Target, a bacterial NADPH-dependent FMN reductase-like domain-containing protein: MNRLIISGSPRARGRSAGLAEALRFAFDEEGAGKTDLVLLSDVHIAPCTGCEACAANIGRNELYCIIADDMVRVRTLLNACDELVLVSPVYFAGAPAQLKSFLDRLQPYFYANWRAKPKRPASLYVVGEGGDPHGFVPLVGEVRSALAVAGFALKDVHDWVELISPDGALPEGADPVHDGRVHPASTYTCTSPDGTWPRSVQQGEV

Starting design, a 70-residue minibinder: QKPPIPKTKEELIAFERDNAAFLLELKGDDPEFREAVEEELEEMEEAEDLDEAQEILNRYSKIFEEMLRR

Predicted structure:
Amino acid sequence: MNRLIISGSPRARGRSAGLAEALRFAFDEEGAGKTDLVLLSDVHIAPCTGCEACAANIGRNELYCIIADDMVRVRTLLNACDELVLVSPVYFAGAPAQLKSFLDRLQPYFYANWRAKPKRPASLYVVGEGGDPHGFVPLVGEVRSALAVAGFALKDVHDWVELISPDGALPEGADPVHDGRVHPASTYTCTSPDGTWPRSVQQGEV
Amino acid sequence: QKPPIPKTKEELIAFERDNAAFLLELKGDDPEFREAVEEELEEMEEAEDLDEAQEILNRYSKIFEEMLRR
Repeated sequence: MNRLIISGSPRARGRSAGLAEALRFAFDEEGAGKTDLVLLSDVHIAPCTGCEACAANIGRNELYCIIADDMVRVRTLLNACDELVLVSPVYFAGAPAQLKSFLDRLQPYFYANWRAKPKRPASLYVVGEGGDPHGFVPLVGEVRSALAVAGFALKDVHDWVELISPDGALPEGADPVHDGRVHPASTYTCTSPDGTWPRSVQQGEV
Repeated sequence: QKPPIPKTKEELIAFERDNAAFLLELKGDDPEFREAVEEELEEMEEAEDLDEAQEILNRYSKIFEEMLRR
């Protein structure tokens, strides 16, 4: 089984990087396959420009993007993996800009209809100081929506908020895989009056 | 800041040569994989224009993905 860990933090060192490295080590000790680690702070992924060149290339160059940056490297690993592990801090209840750029750059997968493929499992590990009155429901929503487009199903959310030192040190003896507060991703939903969101009259637009 | 969008075949090839170093870190000790990376770059050099070079890059991307799954 090939695993890909992506840390979405803008910081090269800190809670997200520390947890991501601990997860990499734990998975390597299992010996069940290869684990790749990407720190988004170490790569250059520009925001999607909305040009729709990916849509125009359906049937010719699947997953094409005109932007030639490190998203090519991440796409290679993403397409080859069996399981995705995302590690992210909470920035204003949501994803940091670096993680959001990666998520938005999944747009070619939408046009290539990877959502219809058999789903590969994904998990989200959330870190942070705590204290956001809105928690991190928007972060889970952004991740779940974008990953579904890329052919992943977000299964579990591992809540490590307030549990990791700012320098990335886990508690002594902690198991990075299991010791967070674990809940199904469906636990983190926005509430509407009837528990559903109305569909827009223009499907595929926000 | 503008995203890096190649405007010429030569710019795309320069980008892919840098990406080739990354690919060789992943699986460069496999002679078949290494040969595929070298073949991609050779084919891109022979491409007539940017569009053909992009098609070659995309085709080899799928080849690399399949080899990484093995």

The site spans a target loop that includes R60, N61, Y64 and I66 through D69, and the following helix, which carries V72, R73, T76, L77, N79 and A80. The binder meets it with its N-terminal loop, helix 1 and helix 3. Every structure and every verdict on binding here comes from computation, and none from laboratory measurement.

## Mutant F15I

Binder F15, in helix 1, rests against target A68, D69 and V72. Can isoleucine do the same job?

F15I is computed to be strongly unfavorable, and the mutant has no reliable predicted placement on the target. Isoleucine is hydrophobic too, but smaller and branched near the backbone, so it probably cannot cover the surface as the flat ring does.

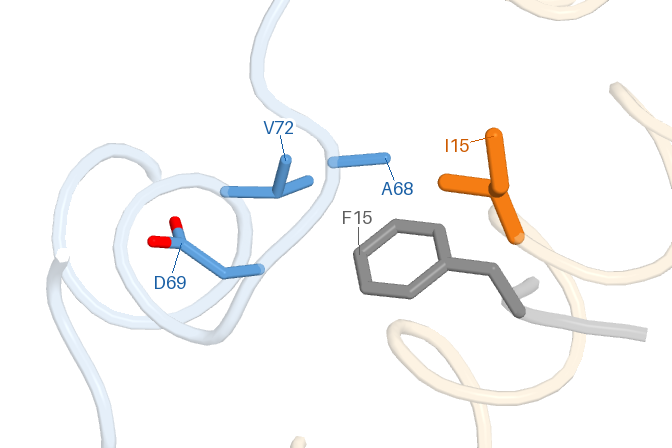
F15I beside target A68, D69 and V72, with the old side chain in gray, the new one in orange and target residues in blue. The close-ups each come from a single predicted structure, whose polar contacts are dashed; some don't hold up in repeat predictions, and the text doesn't count them.

## Mutant Q54H

In helix 3, binder Q54 lies against target Y64. What happens when Q54H puts a ring there?

The mutation is computed to be favorable and is carried forward. H54 still meets target Y64, while binder N58 gains hydrogen bonds to target N61 and R75, and binder E65 gains contact with target T76. The more rigid histidine may sit better against the tyrosine, settling the rest of the helix.

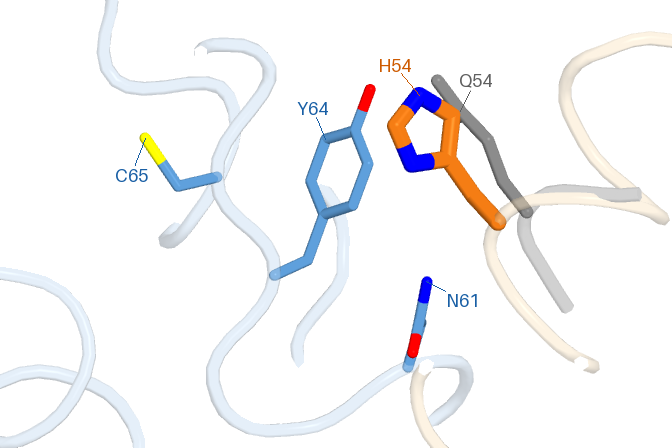
Q54H with target N61, Y64 and C65.

## Mutant F15Y, E65Q

Binder F15 touches target A68, D69 and V72, while binder E65, in helix 3, contacts target T76 and hydrogen-bonds to N79. How does the design respond when F15Y adds a hydroxyl and E65Q removes a charge?

Against the best design so far, the pair is computed to be highly unfavorable. No trustworthy complex emerges, and this mutant alone cannot show which mutation is responsible.

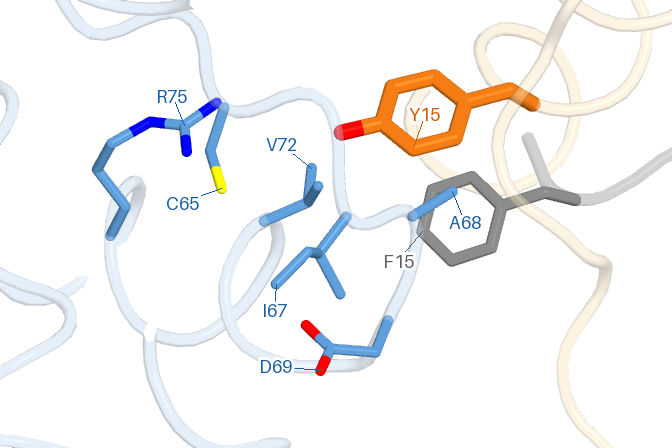
F15Y among target C65, I67, A68, D69, V72 and R75.

## Mutant F15D

Would a short, acidic side chain suit the place where binder F15 covers target A68, D69 and V72?

F15D is computed to be unfavorable by a wide margin, leaving the binder's position uncertain. Aspartate gives up the ring's nonpolar surface and would bring a negative charge near target D69, both plausible costs.

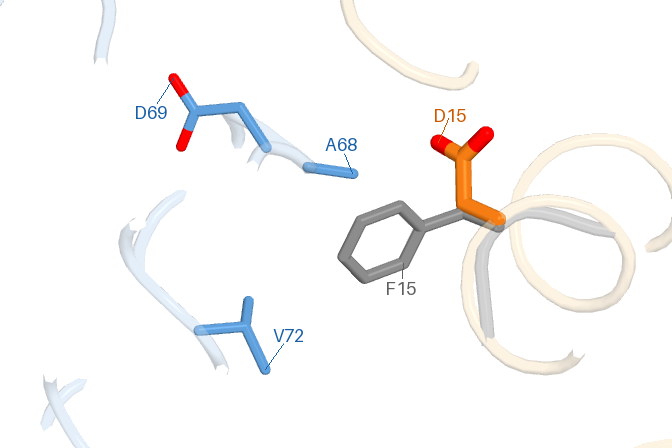
F15D laid onto the earlier design's pose, near target A68, D69 and V72.

## Mutant I5F

Binder I5, in the N-terminal loop, nestles against target I66 and I67. Does this nonpolar patch welcome the larger side chain of I5F?

The change is computed to be very unfavorable, and no dependable binding arrangement is found. The ring may be too bulky for a loop that runs close enough to the target to form a backbone hydrogen bond.

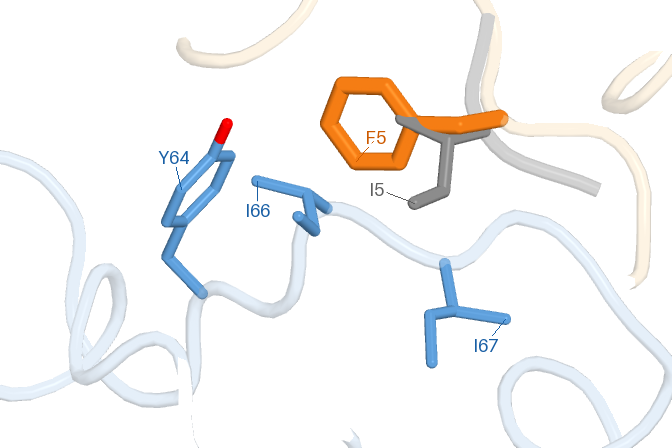
I5F laid onto the earlier design's pose, near target Y64, I66 and I67.

## Mutant F15K, H54L

Binder F15 sits on target A68, D69 and V72, and binder H54 on target Y64. What follows when F15K and H54L replace both rings?

Together they are computed to be strongly unfavorable, and the binder shifts. K15 now touches target Y64 and I66 and hydrogen-bonds to the C65 backbone, while L54 meets target R60. Binder P4 loses its contacts with target I67, A68 and D69. Binder N19 and L68 reach target V72 and T76 respectively, but binder K27 comes near the like charge of target K34. Losing the F15 ring may drive the shift, though neither mutation is tested alone.

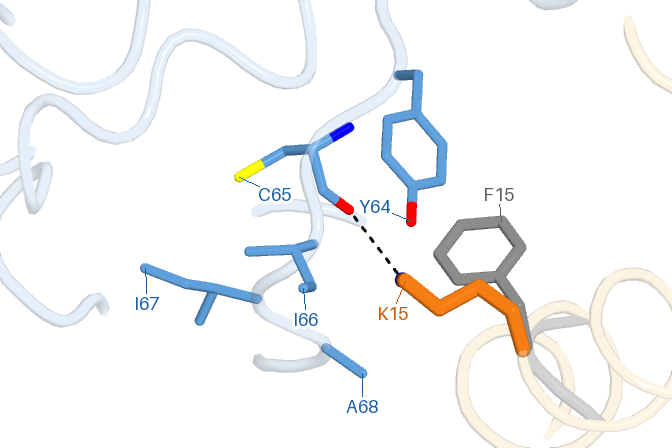
F15K with target Y64 through A68, the old binder laid onto the new pose.

## Mutant F22H

Binder F22, in helix 1, leans on target R73 and L77. Will the smaller, more polar ring of F22H serve here?

This mutant is computed to be heavily unfavorable and cannot be placed on the target with confidence. Histidine likely offers too little nonpolar surface to the leucine and the hydrocarbon stem of the arginine.

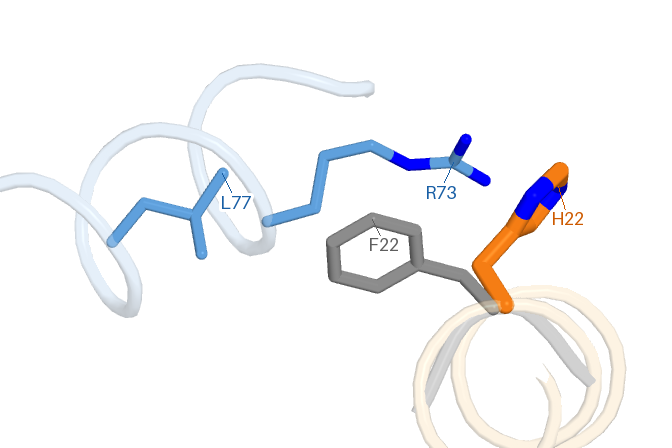
F22H laid onto the earlier design's pose, beside target R73 and L77.

## Mutant F15M

Methionine is nonpolar and flexible. Can it mold itself to target A68, D69 and V72 in place of binder F15?

F15M is computed to be sharply unfavorable, with no convincing model of the complex. Taken with F15I, this suggests that hydrophobicity is not enough and that the phenyl ring's size and flat shape matter.

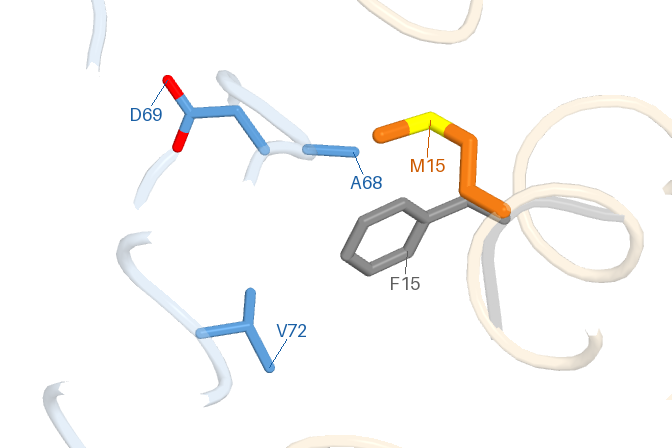
F15M laid onto the earlier design's pose, with target A68, D69 and V72.

## Mutant N58F

Binder N58, in helix 3, hydrogen-bonds to target N61, R75 and the backbone of E62. What comes of N58F, whose side chain cannot form those bonds?

The swap is computed to be roughly neutral and is not kept. F58 lies against target N61, L63 and Y64, so new packing may offset the lost hydrogen bonds.

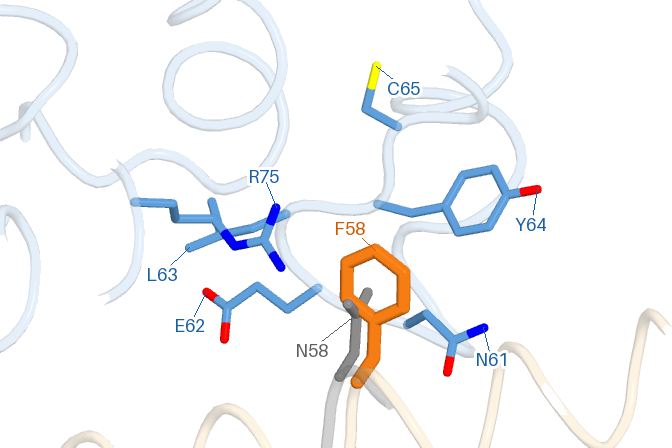
N58F with target N61 through C65 and R75.

## Mutant E65Q

Binder E65 touches target T76 and N79 and hydrogen-bonds to the latter. Does it matter if E65Q, on its own, keeps the shape but drops the charge?

It does: the effect is computed to be strongly unfavorable, and the binding geometry becomes uncertain. The carboxylate may be a better hydrogen-bond acceptor for target N79 than an amide is. E65Q could therefore account for the earlier paired result, leaving the effect of F15Y unknown.

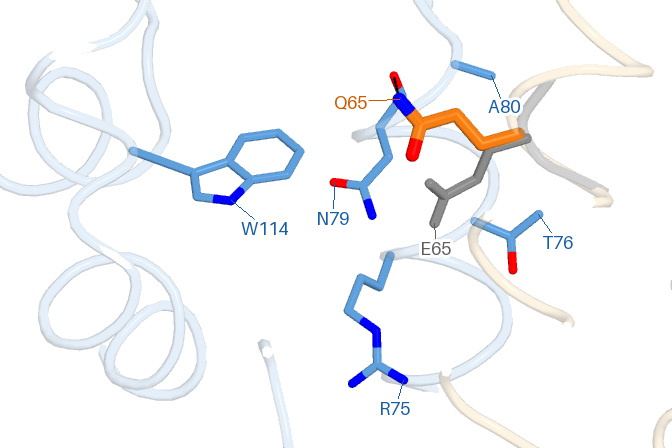
E65Q near target R75, T76, N79, A80 and W114.

## Mutant P4Y, N58S

Binder P4, in the N-terminal loop, touches target I67 and D69 and shares a backbone hydrogen bond with A68. Binder N58 hydrogen-bonds to target N61, R75 and the E62 backbone. How do P4Y and N58S fare together?

The pair is computed to be favorable, and both join Q54H in the best design so far. Y4 keeps the backbone bond and now rests on target A68. S58 retains the bonds to target N61 and E62, but not R75. Binder K62 gains a salt bridge to target E62 and binder E55 touches target R60, while binder E65 leaves target T76. The smaller serine may let helix 3 settle against the target loop, but the credit cannot be divided between the mutations.

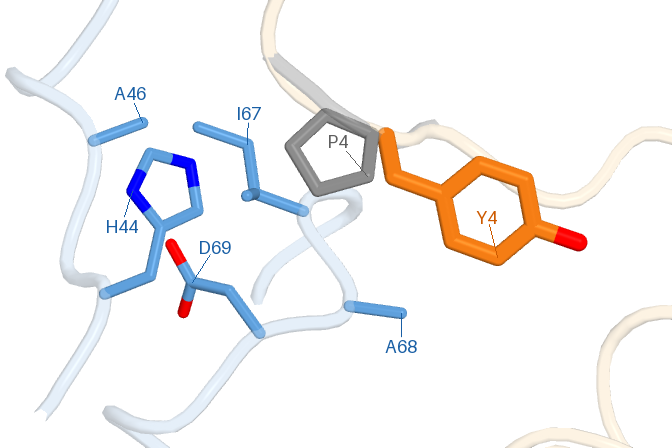
P4Y with target H44, A46, I67, A68 and D69.

## Mutant F22W

Binder F22 covers target R73 and L77. Is there room for the double ring of F22W?

Apparently so, since this mutation is computed to be favorable, and it is retained. W22 keeps both contacts and adds target T76. A broad, largely nonpolar face probably suits this stretch of target helix, which also fits the poor result with histidine.

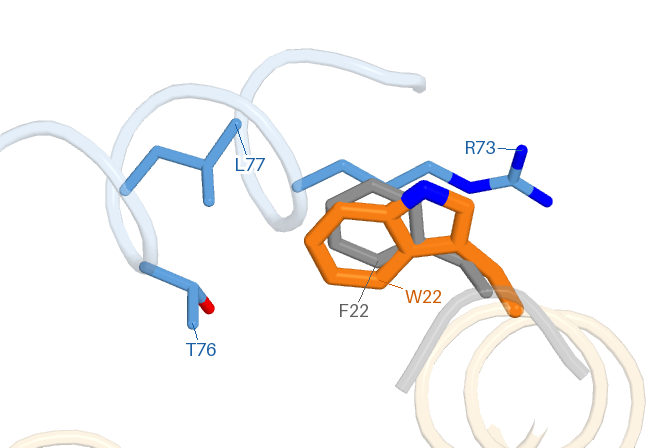
F22W beside target R73, T76 and L77.

## Mutant D18E

Binder D18, in helix 1, forms a salt bridge with target R73. What does lengthening the acid by one carbon do?

D18E is computed to make little difference, so aspartate stays. E18 only grazes target R73, which suggests that the salt bridge contributes little, as is common for charge pairs exposed to water.

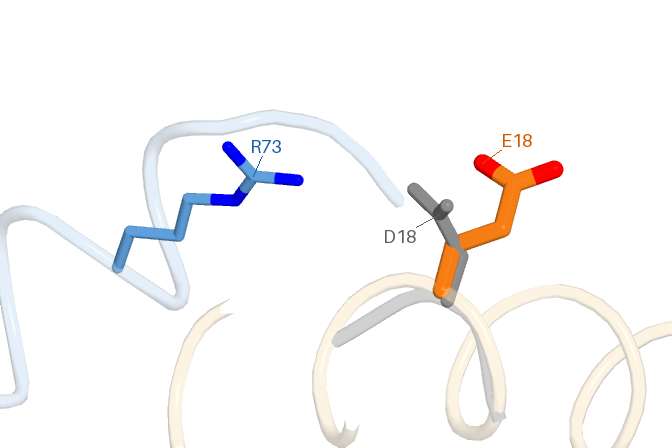
D18E next to target R73.

## Mutant E16Q, A21E

Binder E16 and A21, both in helix 1, have no consistent contact with the target. Does moving a negative charge along the helix with E16Q and A21E change anything?

The result is computed to be essentially neutral, and neither mutation is adopted. Binder N19 gains a hydrogen bond to target R73, but Q16 and E21 still make no lasting contact, which likely explains the indifference.

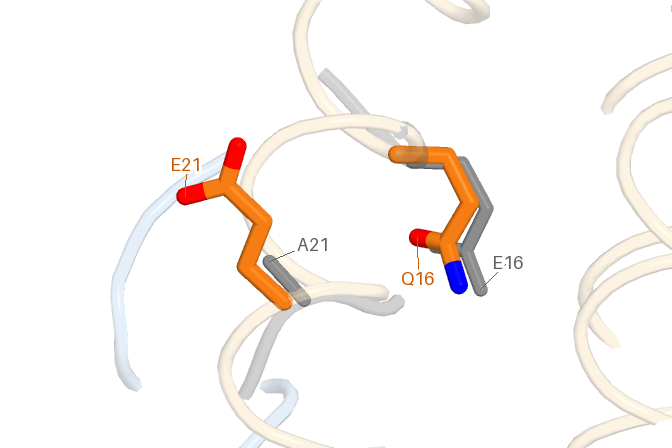
E16Q and A21E, with no target residue close enough to be drawn.

## Mutant D51T, H54M

In helix 3, binder D51 has no regular partner on the target, while binder H54 lies against target Y64. What is the effect of combining D51T with H54M?

This combination is computed to be unfavorable. M54 still touches target Y64, and T51 just brushes target R60, so the contacts offer no clear explanation. Losing either the histidine ring or a negative charge near that arginine could be the cost.

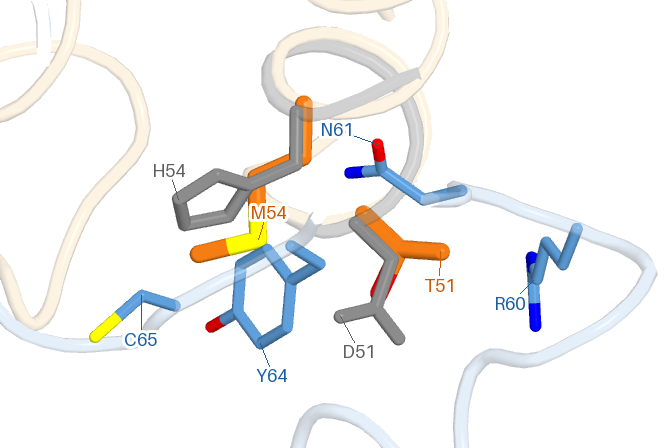
H54M and D51T with target R60, N61, Y64 and C65.

## Mutant L68F

Near the end of helix 3, binder L68 sits against target A80. Would the larger side chain of L68F improve the fit?

L68F is computed to be highly unfavorable. F68 contacts target T76 instead of A80, perhaps because the rigid ring cannot fit where leucine does and has to turn aside.

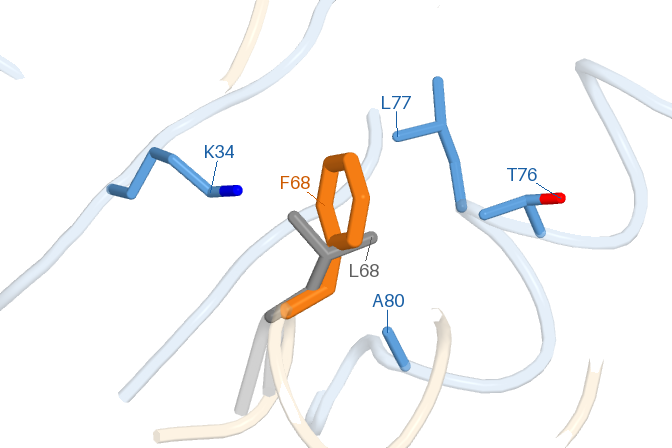
L68F among target K34, T76, L77 and A80.

## Mutant N19W, R69Q

Binder N19, in helix 1, lightly contacts target V72 and R73. Binder R69, in helix 3, touches target A80 and hydrogen-bonds to the N79 backbone. Where do N19W and R69Q leave the design?

Relative to the best design so far, the mutant is computed to be unfavorable. W19 rests on target V72 and binder Q1 gains a hydrogen bond to target H44, but Q69 keeps only the contact with target A80. The lost bond to the target backbone may outweigh the gains, although the bulky tryptophan could also be responsible.

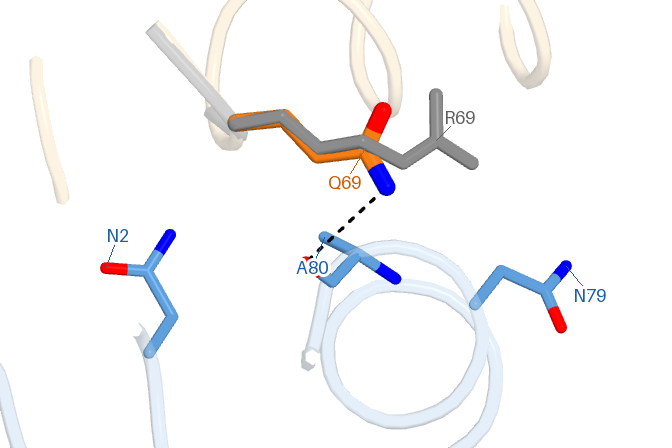
R69Q near target N2, N79 and A80.

## Mutant D51E

Binder D51 makes no persistent contact with the target. Does the longer reach of D51E count for anything?

The mutation is computed to be about neutral and is left out. E51 does form a salt bridge with target R60, but the cost of shedding water and fixing two flexible side chains may cancel the attraction.

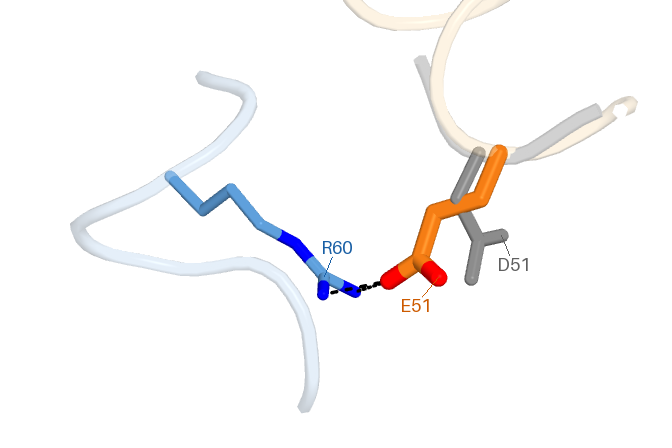
D51E beside target R60.

## What this target wants from a binder

The best design overall carries P4Y, F22W, Q54H and N58S. It is computed to be far more favorable than the start, with a confidently predicted interface.

Its sequence: QKPYIPKTKEELIAFERDNAAWLLELKGDDPEFREAVEEELEEMEEAEDLDEAHEILSRYSKIFEEMLRR

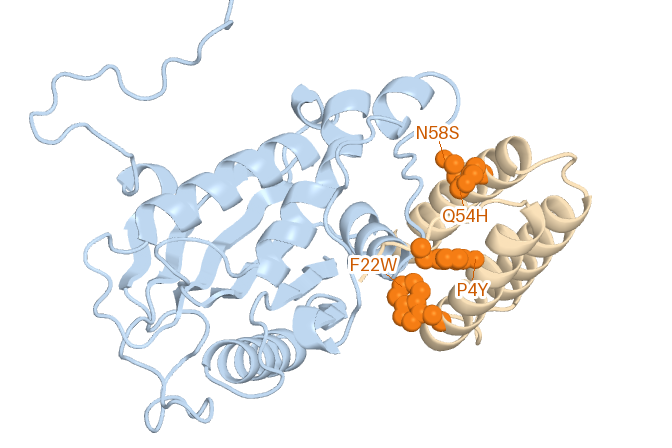
The whole final complex, with the target in pale blue, the binder in pale orange and the side chains that differ from the start as orange spheres.

The predictions favor aromatic anchors on binder helix 1: phenylalanine at position 15, against target A68, D69 and V72, and tryptophan at 22, across target R73, T76 and L77. In the binder's loop, they favor keeping I5 against target I66 and I67, with position 4 hydrogen-bonded through its backbone to target A68.

Along binder helix 3, they favor histidine at 54 against target Y64, glutamate at 65 bonded to target N79, and leucine at 68 on target A80. Binder position 58 is more tolerant. Serine there and tyrosine at 4 are supported only as a pair, and the case for keeping binder R69 also rests on a double mutant.

The predictions argue against replacing binder F15 with a nonaromatic residue, putting a smaller polar ring at 22, neutralizing E65, or enlarging I5 or L68 to phenylalanine. Salt bridges from binder positions 18 and 51 barely affect predicted binding, so the fit of the anchoring side chains deserves attention first.